The target was a cyclophilin TM1367-like domain-containing protein from unclassified Acidobacteriota.

Target sequence: MSGKDATVASERAIRIEADGTRVYAILAATPTADAVWDALPLHGAAQRWGEEVYFDVALKLPLEPEARAEVAVGDLGYWPQGPAIALFFGPTPASPGTTPVAASPVNVFGRITGDATRLARVRAGGKVRLTRLEG

Starting minibinder: MREKRERVRRLLREIREAIEESGKSEEKVESQLEEIEKMLRENPNNPKLLDRMIMVLEKILRRLRQ

Predicted complex (target, then binder):
Amino acid sequence: MSGKDATVASERAIRIEADGTRVYAILAATPTADAVWDALPLHGAAQRWGEEVYFDVALKLPLEPEARAEVAVGDLGYWPQGPAIALFFGPTPASPGTTPVAASPVNVFGRITGDATRLARVRAGGKVRLTRLEG
Amino acid sequence: MREKRERVRRLLREIREAIEESGKSEEKVESQLEEIEKMLRENPNNPKLLDRMIMVLEKILRRLRQ
């Protein structure tokens, strides 16, 4: 048996369905990502904050040491003050420029793998559902 | 709720006063304030949005007062 066959850490992929738009994401290796993964499926009603879609969740998690407000297009964040899961795809009312800025620090726990700007069509009140992409 | 709306309005006023007193052009801040004012008019009774507005406005005010 070869030591080179050590288990490659599996990527935890999820499907995000939001108001008729479907995108995919890979979860990071963080405590927040673990908790979100274990709680899937998650669903809620979309809320808009500029080019951020978020929805309430029942997860109560602490901020991580790496939590930050300045995030990237495609990031998935956990916002403790909701508590909520946020999907970032562009500037928000908190952004002084063109990059995403959360209202306050979030735990970034994943990343959309395709074109996150497709979420621009999601309206407040639309349904959001996160599920494991098994396989 | 009414307390949070009043706090948002107070912060908007204080930021505009700080900009005026500084004499500096703050176009990006003014655009952020206009967006927040619009959100406040459209969502006056949404406590989570009000909390987000307060957080952003407090950060702006702290930066302007440095």

All structures and binding effects described here came from computation, not measurement.

The first step applied K28Q+Q32F+K48L+R52V to the starting design. Binder Lys28 had grazed target Pro96 and Gly97, Gln32 had hydrogen-bonded to the target's Pro93 backbone, and Lys48 and Arg52 had formed salt bridges with target Asp56 and Glu52, respectively. The sequence containing these substitutions was predicted to bind more loosely. It could not be placed reliably on the target. Lost polar contacts were a plausible cause, though no single substitution could be blamed. The starting design remained the template, the best design so far, on which each step was built.

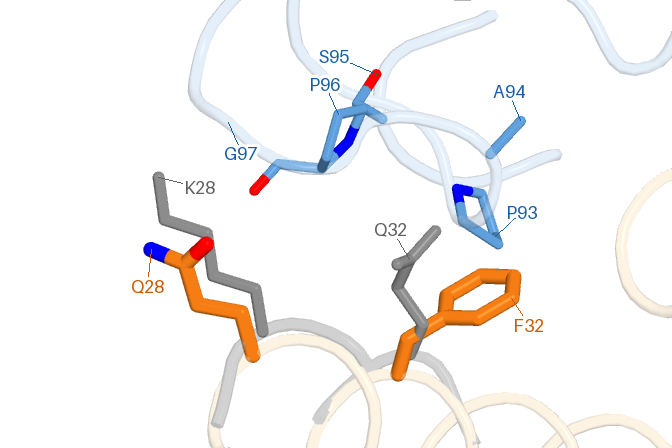
Q32F and K28Q are overlaid on the earlier pose near target Pro93 to Gly97, with old side chains gray, new ones orange and target residues blue. Only one of the repeated predictions is pictured each time, with dashes for its possible hydrogen bonds; the discussion ignores those that don't recur across predictions.

Next, N46D changed a binder loop asparagine that lightly touched target Gln47. Applied to the template, it was computed to be binding-neutral. Aspartate kept the same faint contact, suggesting that the added charge found little to interact with, and Asn46 stayed.

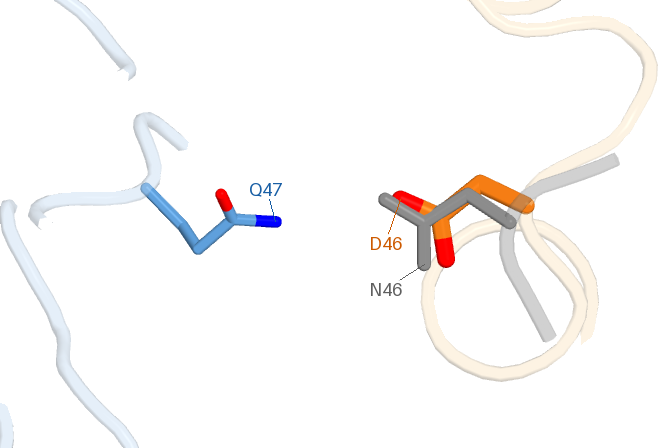
N46D is shown beside target Gln47.

K28E reversed a charge on the binder's second helix, where lysine had skimmed target Pro96 and Gly97. The predicted call was no difference. Glutamate rested against target Pro96, but this peripheral contact apparently counted for little, and the template was unchanged.

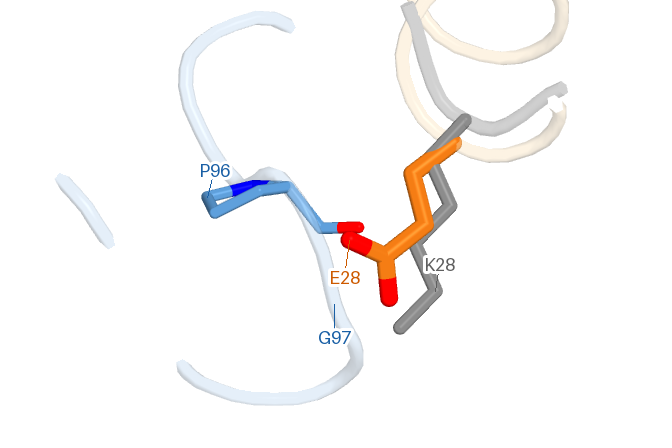
K28E is shown with target Pro96 and Gly97.

Q32L+R52Y+M55S+V56Y replaced binder Gln32, with its backbone hydrogen bond, and much of the third helix's contact face. There, Arg52 had lain against target Trp49, Tyr54, Trp79 and Ala103, Met55 against target Trp79 and Ala103, and Val56 against target Trp49 and Ala94. The resulting binder was modelled to engage the target less tightly than the template did. No dependable pose emerged. Among several possible causes, tyrosine could not reproduce arginine's ability to lie along aromatic rings while pairing with target Glu52.

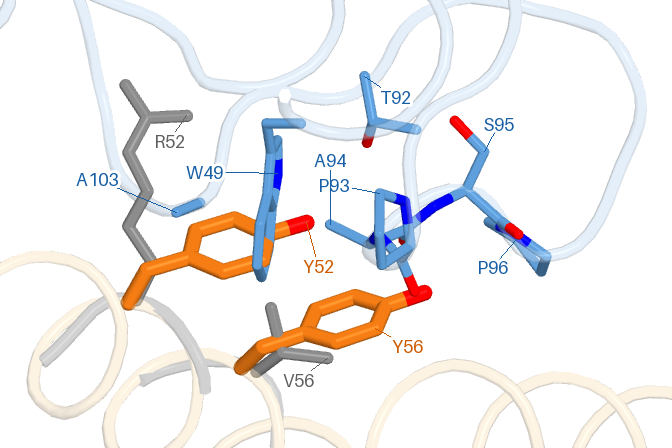
R52Y and V56Y are overlaid on the earlier pose near target Trp49, Thr92 to Pro96, and Ala103.

K48R altered the third-helix lysine that paired with target Asp56 and both touched target Gly82 and hydrogen-bonded to its backbone. By prediction, it was likely a wash. Arginine kept the salt bridge but lost the Gly82 contacts, which therefore seemed dispensable. The template kept its lysine.

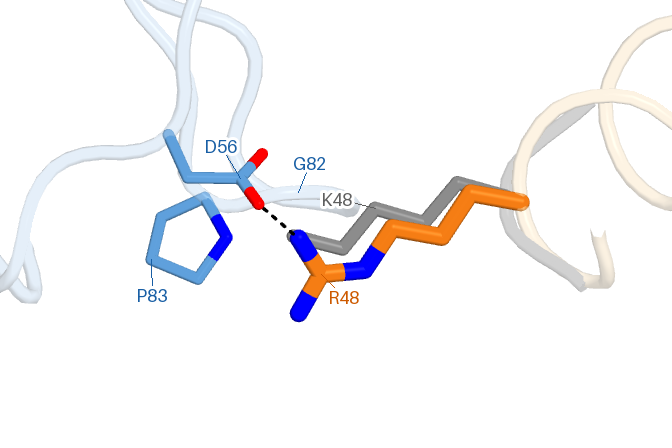
K48R is shown with target Asp56, Gly82 and Pro83.

K48I+M55F replaced that same binder lysine along with Met55, which leaned on target Trp79 and Ala103. The sequence containing the pair was predicted to bind more loosely and was dropped. Its placement was uncertain. Isoleucine offered no polar group to the target, and phenylalanine might have been too rigid beside target Trp79, but the effects could not be separated.

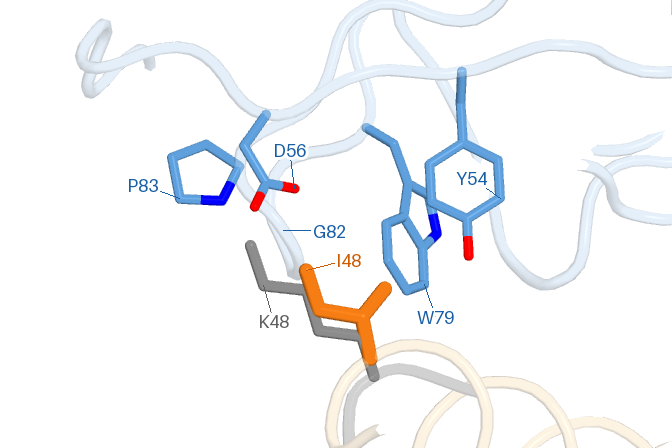
K48I is shown among target Tyr54, Asp56, Trp79 and Gly82.

M39V shortened a second-helix side chain that had rested on target Trp49 and Pro93. Applied to the template, it favored binding in the prediction and was carried forward. Valine only brushed those residues, so the contacts did not explain the gain. Perhaps a compact, branched side chain let its neighbors settle more easily than a long, flexible methionine had.

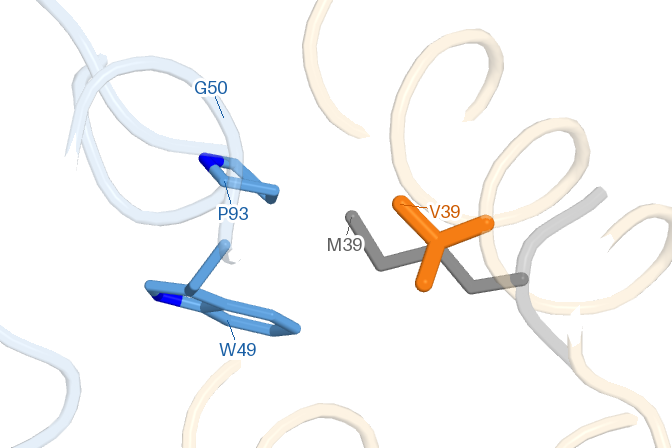
M39V is shown with target Trp49, Gly50 and Pro93.

E20A+S31W+L49T+M53L followed on the new template. Binder Glu20 and Ser31 had no lasting target contacts, whereas on the third helix Leu49 touched target Trp49 and Tyr54, and Met53 also met that tryptophan. The predicted call was far worse. No convincing complex was obtained. Disturbing the hydrophobic cover over target Trp49 seemed the likeliest cause, although the bulky new tryptophan at binder position 31 could have contributed.

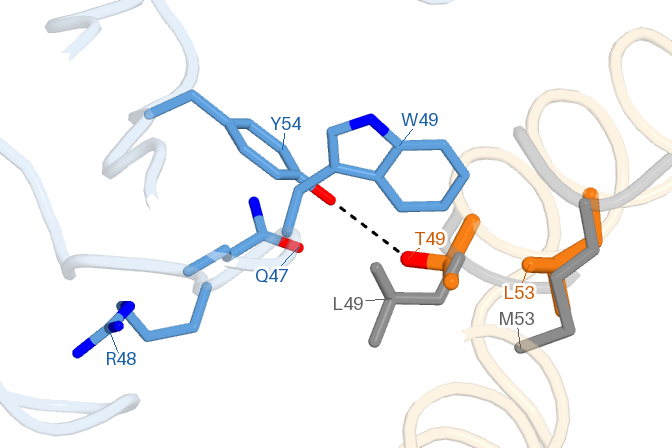
L49T and M53L are shown with target Gln47, Arg48, Trp49 and Tyr54.

Q32H+V56A involved both contacting helices. In this template, binder Gln32 hydrogen-bonded to the backbone of target Pro93 and Ala94 and lay along Ser95 and Pro96, while binder Val56 sat against target Trp49, Ala94 and Ala103. The binder bearing the pair was expected to engage the target far less tightly, and its pose was unresolved. Histidine may have lacked the reach and geometry of the glutamine amide, and alanine may have left a hollow.

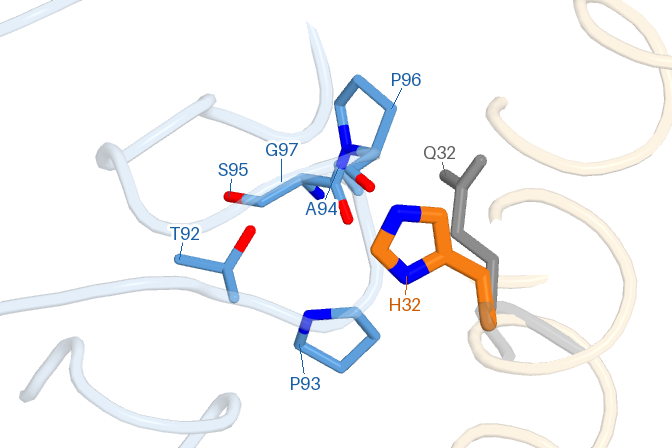
Q32H is overlaid on the earlier pose beside target Thr92 to Gly97.

In E20R+K28E+E35A+M55I, binder Glu20 and Glu35 had no persistent partner on the target, Lys28 lay on target Pro96, and Met55 lay on target Trp79 and Gln81. The set was computed to be an improvement and became the template. Binder Ala35 now met target Pro93, Glu28 still touched target Pro96, and Arg20 stayed clear. Binder Ile55 grazed target Trp79, Ala103 and Ser104, and the binder's unchanged Lys59 gained a hydrogen bond to the target's Ala103 backbone. A small, helix-favoring alanine against proline was chemically sensible, but the credit could not be assigned; K28E alone had earlier been neutral.

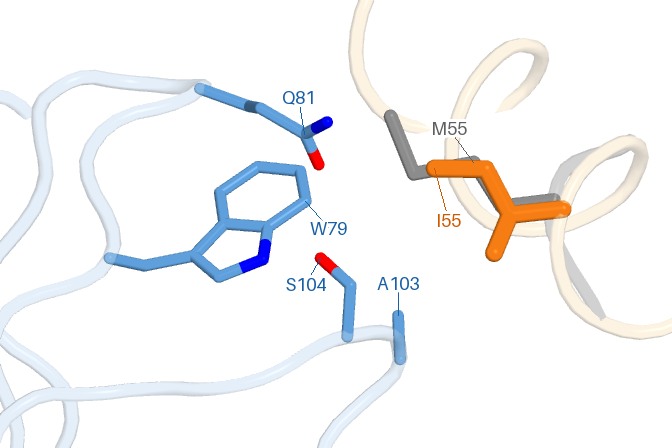
M55I is shown with target Trp79, Gln81, Ala103 and Ser104.

Q32Y+R52F exchanged binder Gln32, on the target's Pro93 loop, and binder Arg52, which lay among the target's aromatic rings and paired with its Glu52. The sequence containing them was predicted to bind far more loosely. It found no well-defined position. The new rings probably could not replace the amide's backbone hydrogen bonds or the arginine's charge, though either loss might have dominated.

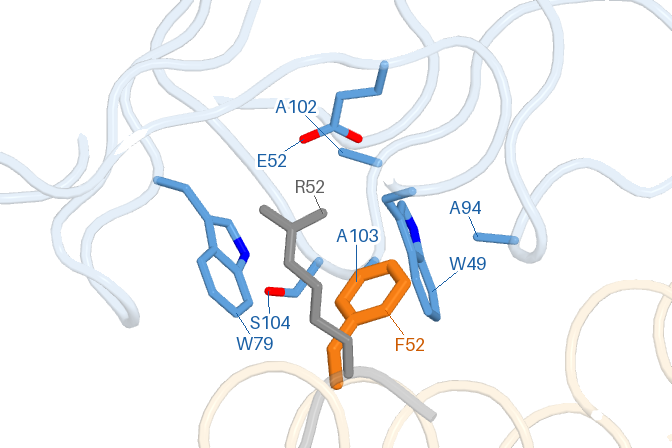
R52F is overlaid on the earlier pose among target Trp49, Glu52, Trp79 and Ala103.

R9I+K48S changed binder Arg9, on the first helix and out of steady contact, and Lys48, still bonded to target Asp56 and the Gly82 backbone. Applied to the template, the pair strongly favored predicted binding and was kept. Binder Ser48 hydrogen-bonded to target Gln47 and Tyr54 and nestled against that tyrosine. The salt bridge was gone, as was the bond from binder Lys59 to target Ala103. A short hydroxyl side chain plausibly fitted these target strands more closely, although an indirect contribution from R9I could not be excluded.

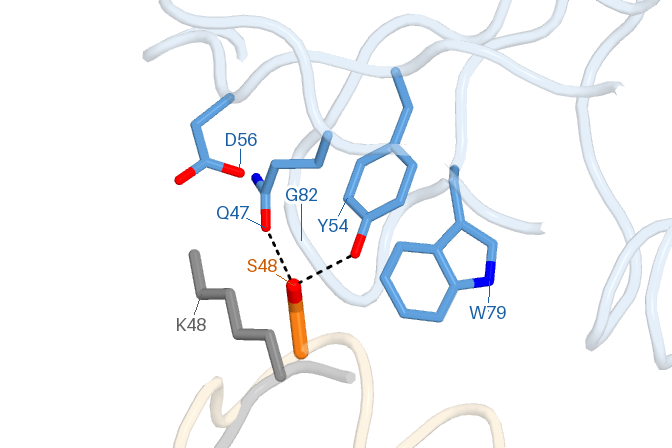
K48S is shown with target Gln47, Tyr54, Asp56 and Gly82.

I55L moved the branch point of a binder side chain that now rested on target Ser104. The computed call was no difference. Leucine touched target Ala103 instead, apparently trading one modest loop contact for another, and isoleucine was retained.

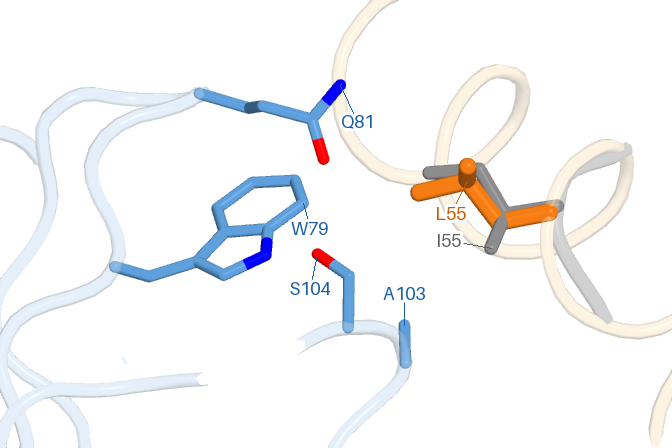
I55L is shown with target Trp79, Gln81, Ala103 and Ser104.

V56A+K59E changed binder Val56, seated against target Trp49, Ala94 and Ala103, and binder Lys59, which just reached target Ala103. The binder bearing both was modelled to engage the target less tightly than the template did. Alanine kept only target Ala94, and glutamate made no stable contact. Lost hydrophobic packing would fit both this result and the earlier one involving V56A, though that substitution was never tested alone.

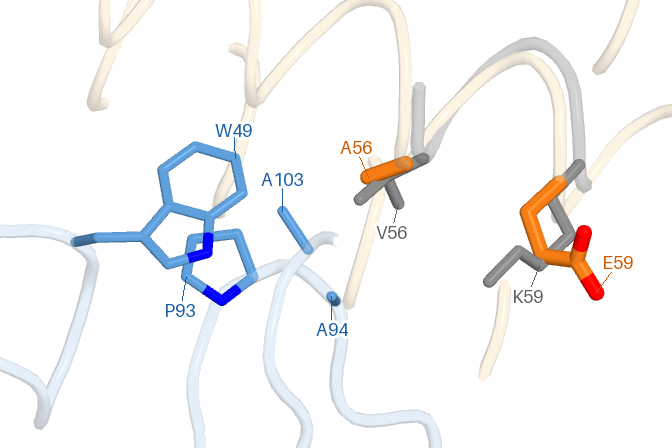
V56A and K59E are shown with target Trp49, Pro93, Ala94 and Ala103.

I36V trimmed a second-helix residue lying against target Pro93. In the prediction it was likely a wash. Valine scarcely reached the proline, suggesting that close packing from this position was not essential. Ile36 remained in the template.

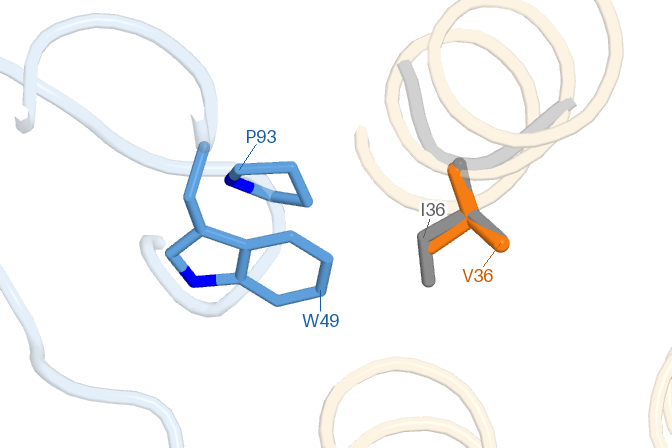
I36V is shown with target Trp49 and Pro93.

N46V revisited the binder's loop asparagine, which by now hydrogen-bonded to target Gln47. The sequence containing it was predicted to bind with unchanged tightness and was not adopted. Valine made only a glancing contact with that glutamine, so the hydrogen bond seemed to add little, as is common where water competes.

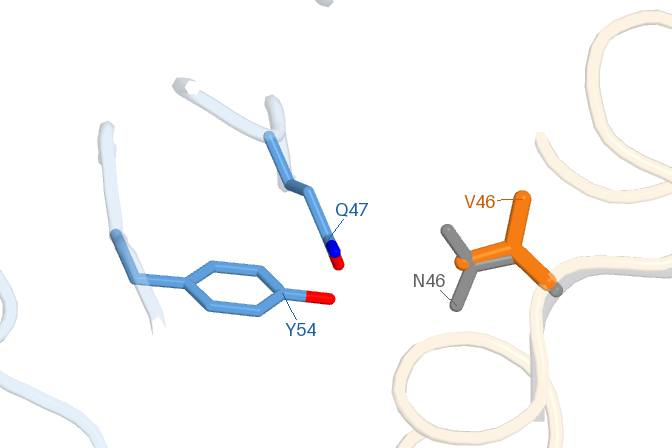
N46V is shown with target Gln47 and Tyr54.

V39I enlarged the binder valine that brushed target Trp49 and Pro93. Applied to the template, it was computed to be binding-neutral, and valine stayed. Isoleucine packed more fully against both residues, as methionine once had, so a branched, less flexible shape perhaps mattered more here than the extent of contact.

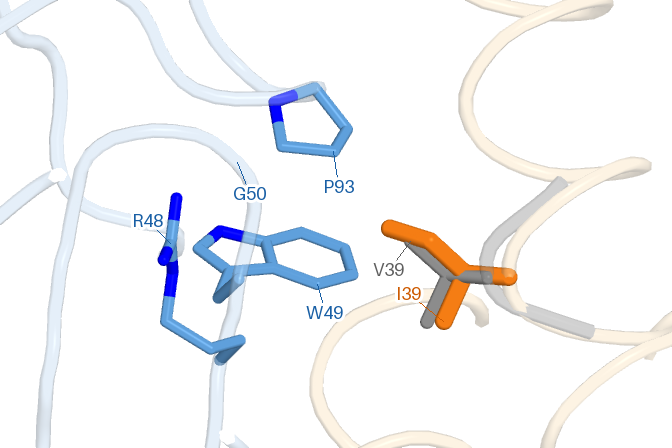
V39I is shown with target Arg48, Trp49, Gly50 and Pro93.

S48F+K59R replaced binder Ser48, hydrogen-bonded to target Gln47 and Tyr54, and binder Lys59, at the edge of target Ala103. The predicted call was far worse. Phenylalanine lost the hydrogen bonds and only skimmed target Tyr54, Asp56 and Gly82, while arginine bonded to the target's Ala103 backbone. The phenylalanine was the likelier cause, consistent with the earlier variants carrying leucine or isoleucine there, though all included other substitutions.

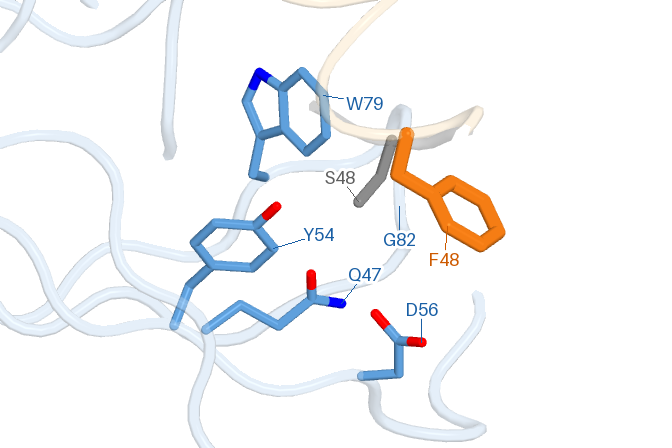
S48F is shown with target Gln47, Tyr54, Asp56 and Gly82.

The best design overall carried R9I+E20R+K28E+E35A+M39V+K48S+M55I. It was predicted to bind far better than the starting design, and its interface was modelled with confidence.

Final sequence: MREKRERVIRLLREIREAIRESGKSEEEVESQLEAIEKVLRENPNNPSLLDRMIIVLEKILRRLRQ

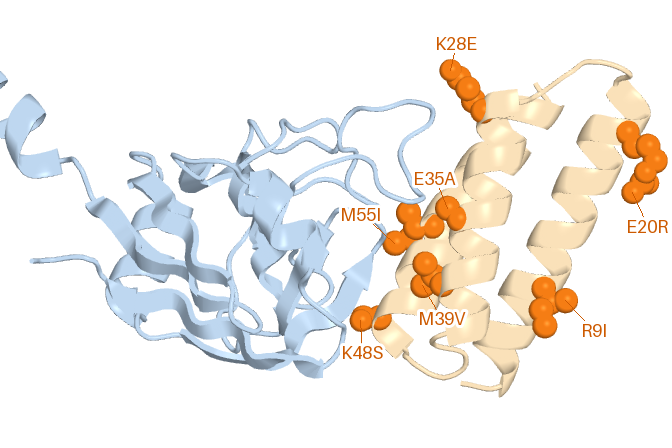
The final complex is shown with the target pale blue, the binder pale orange and the side chains that differ from the start as orange spheres.

Taken together, the predictions favored a binder whose third helix covered the target's aromatic strands. Hydrophobic Leu49, Met53 and Val56 on that helix surrounded target Trp49, while binder Arg52 lay against target Trp49, Tyr54 and Trp79 and paired with target Glu52. Binder position 48 did best with a small polar serine reaching target Gln47 and Tyr54. The second helix followed the target's Pro93 loop, with binder Gln32 bonding to its backbone, binder Ala35 and Ile36 against the proline, and valine or isoleucine rather than methionine at position 39. Binder positions 28, 36, 46 and 55 tolerated the single substitutions tried. The predictions argued against large nonpolar residues at binder position 48, replacing the binder's Gln32 or Arg52, and thinning the cover over target Trp49, though each of these cautions rested on substitutions made in combination.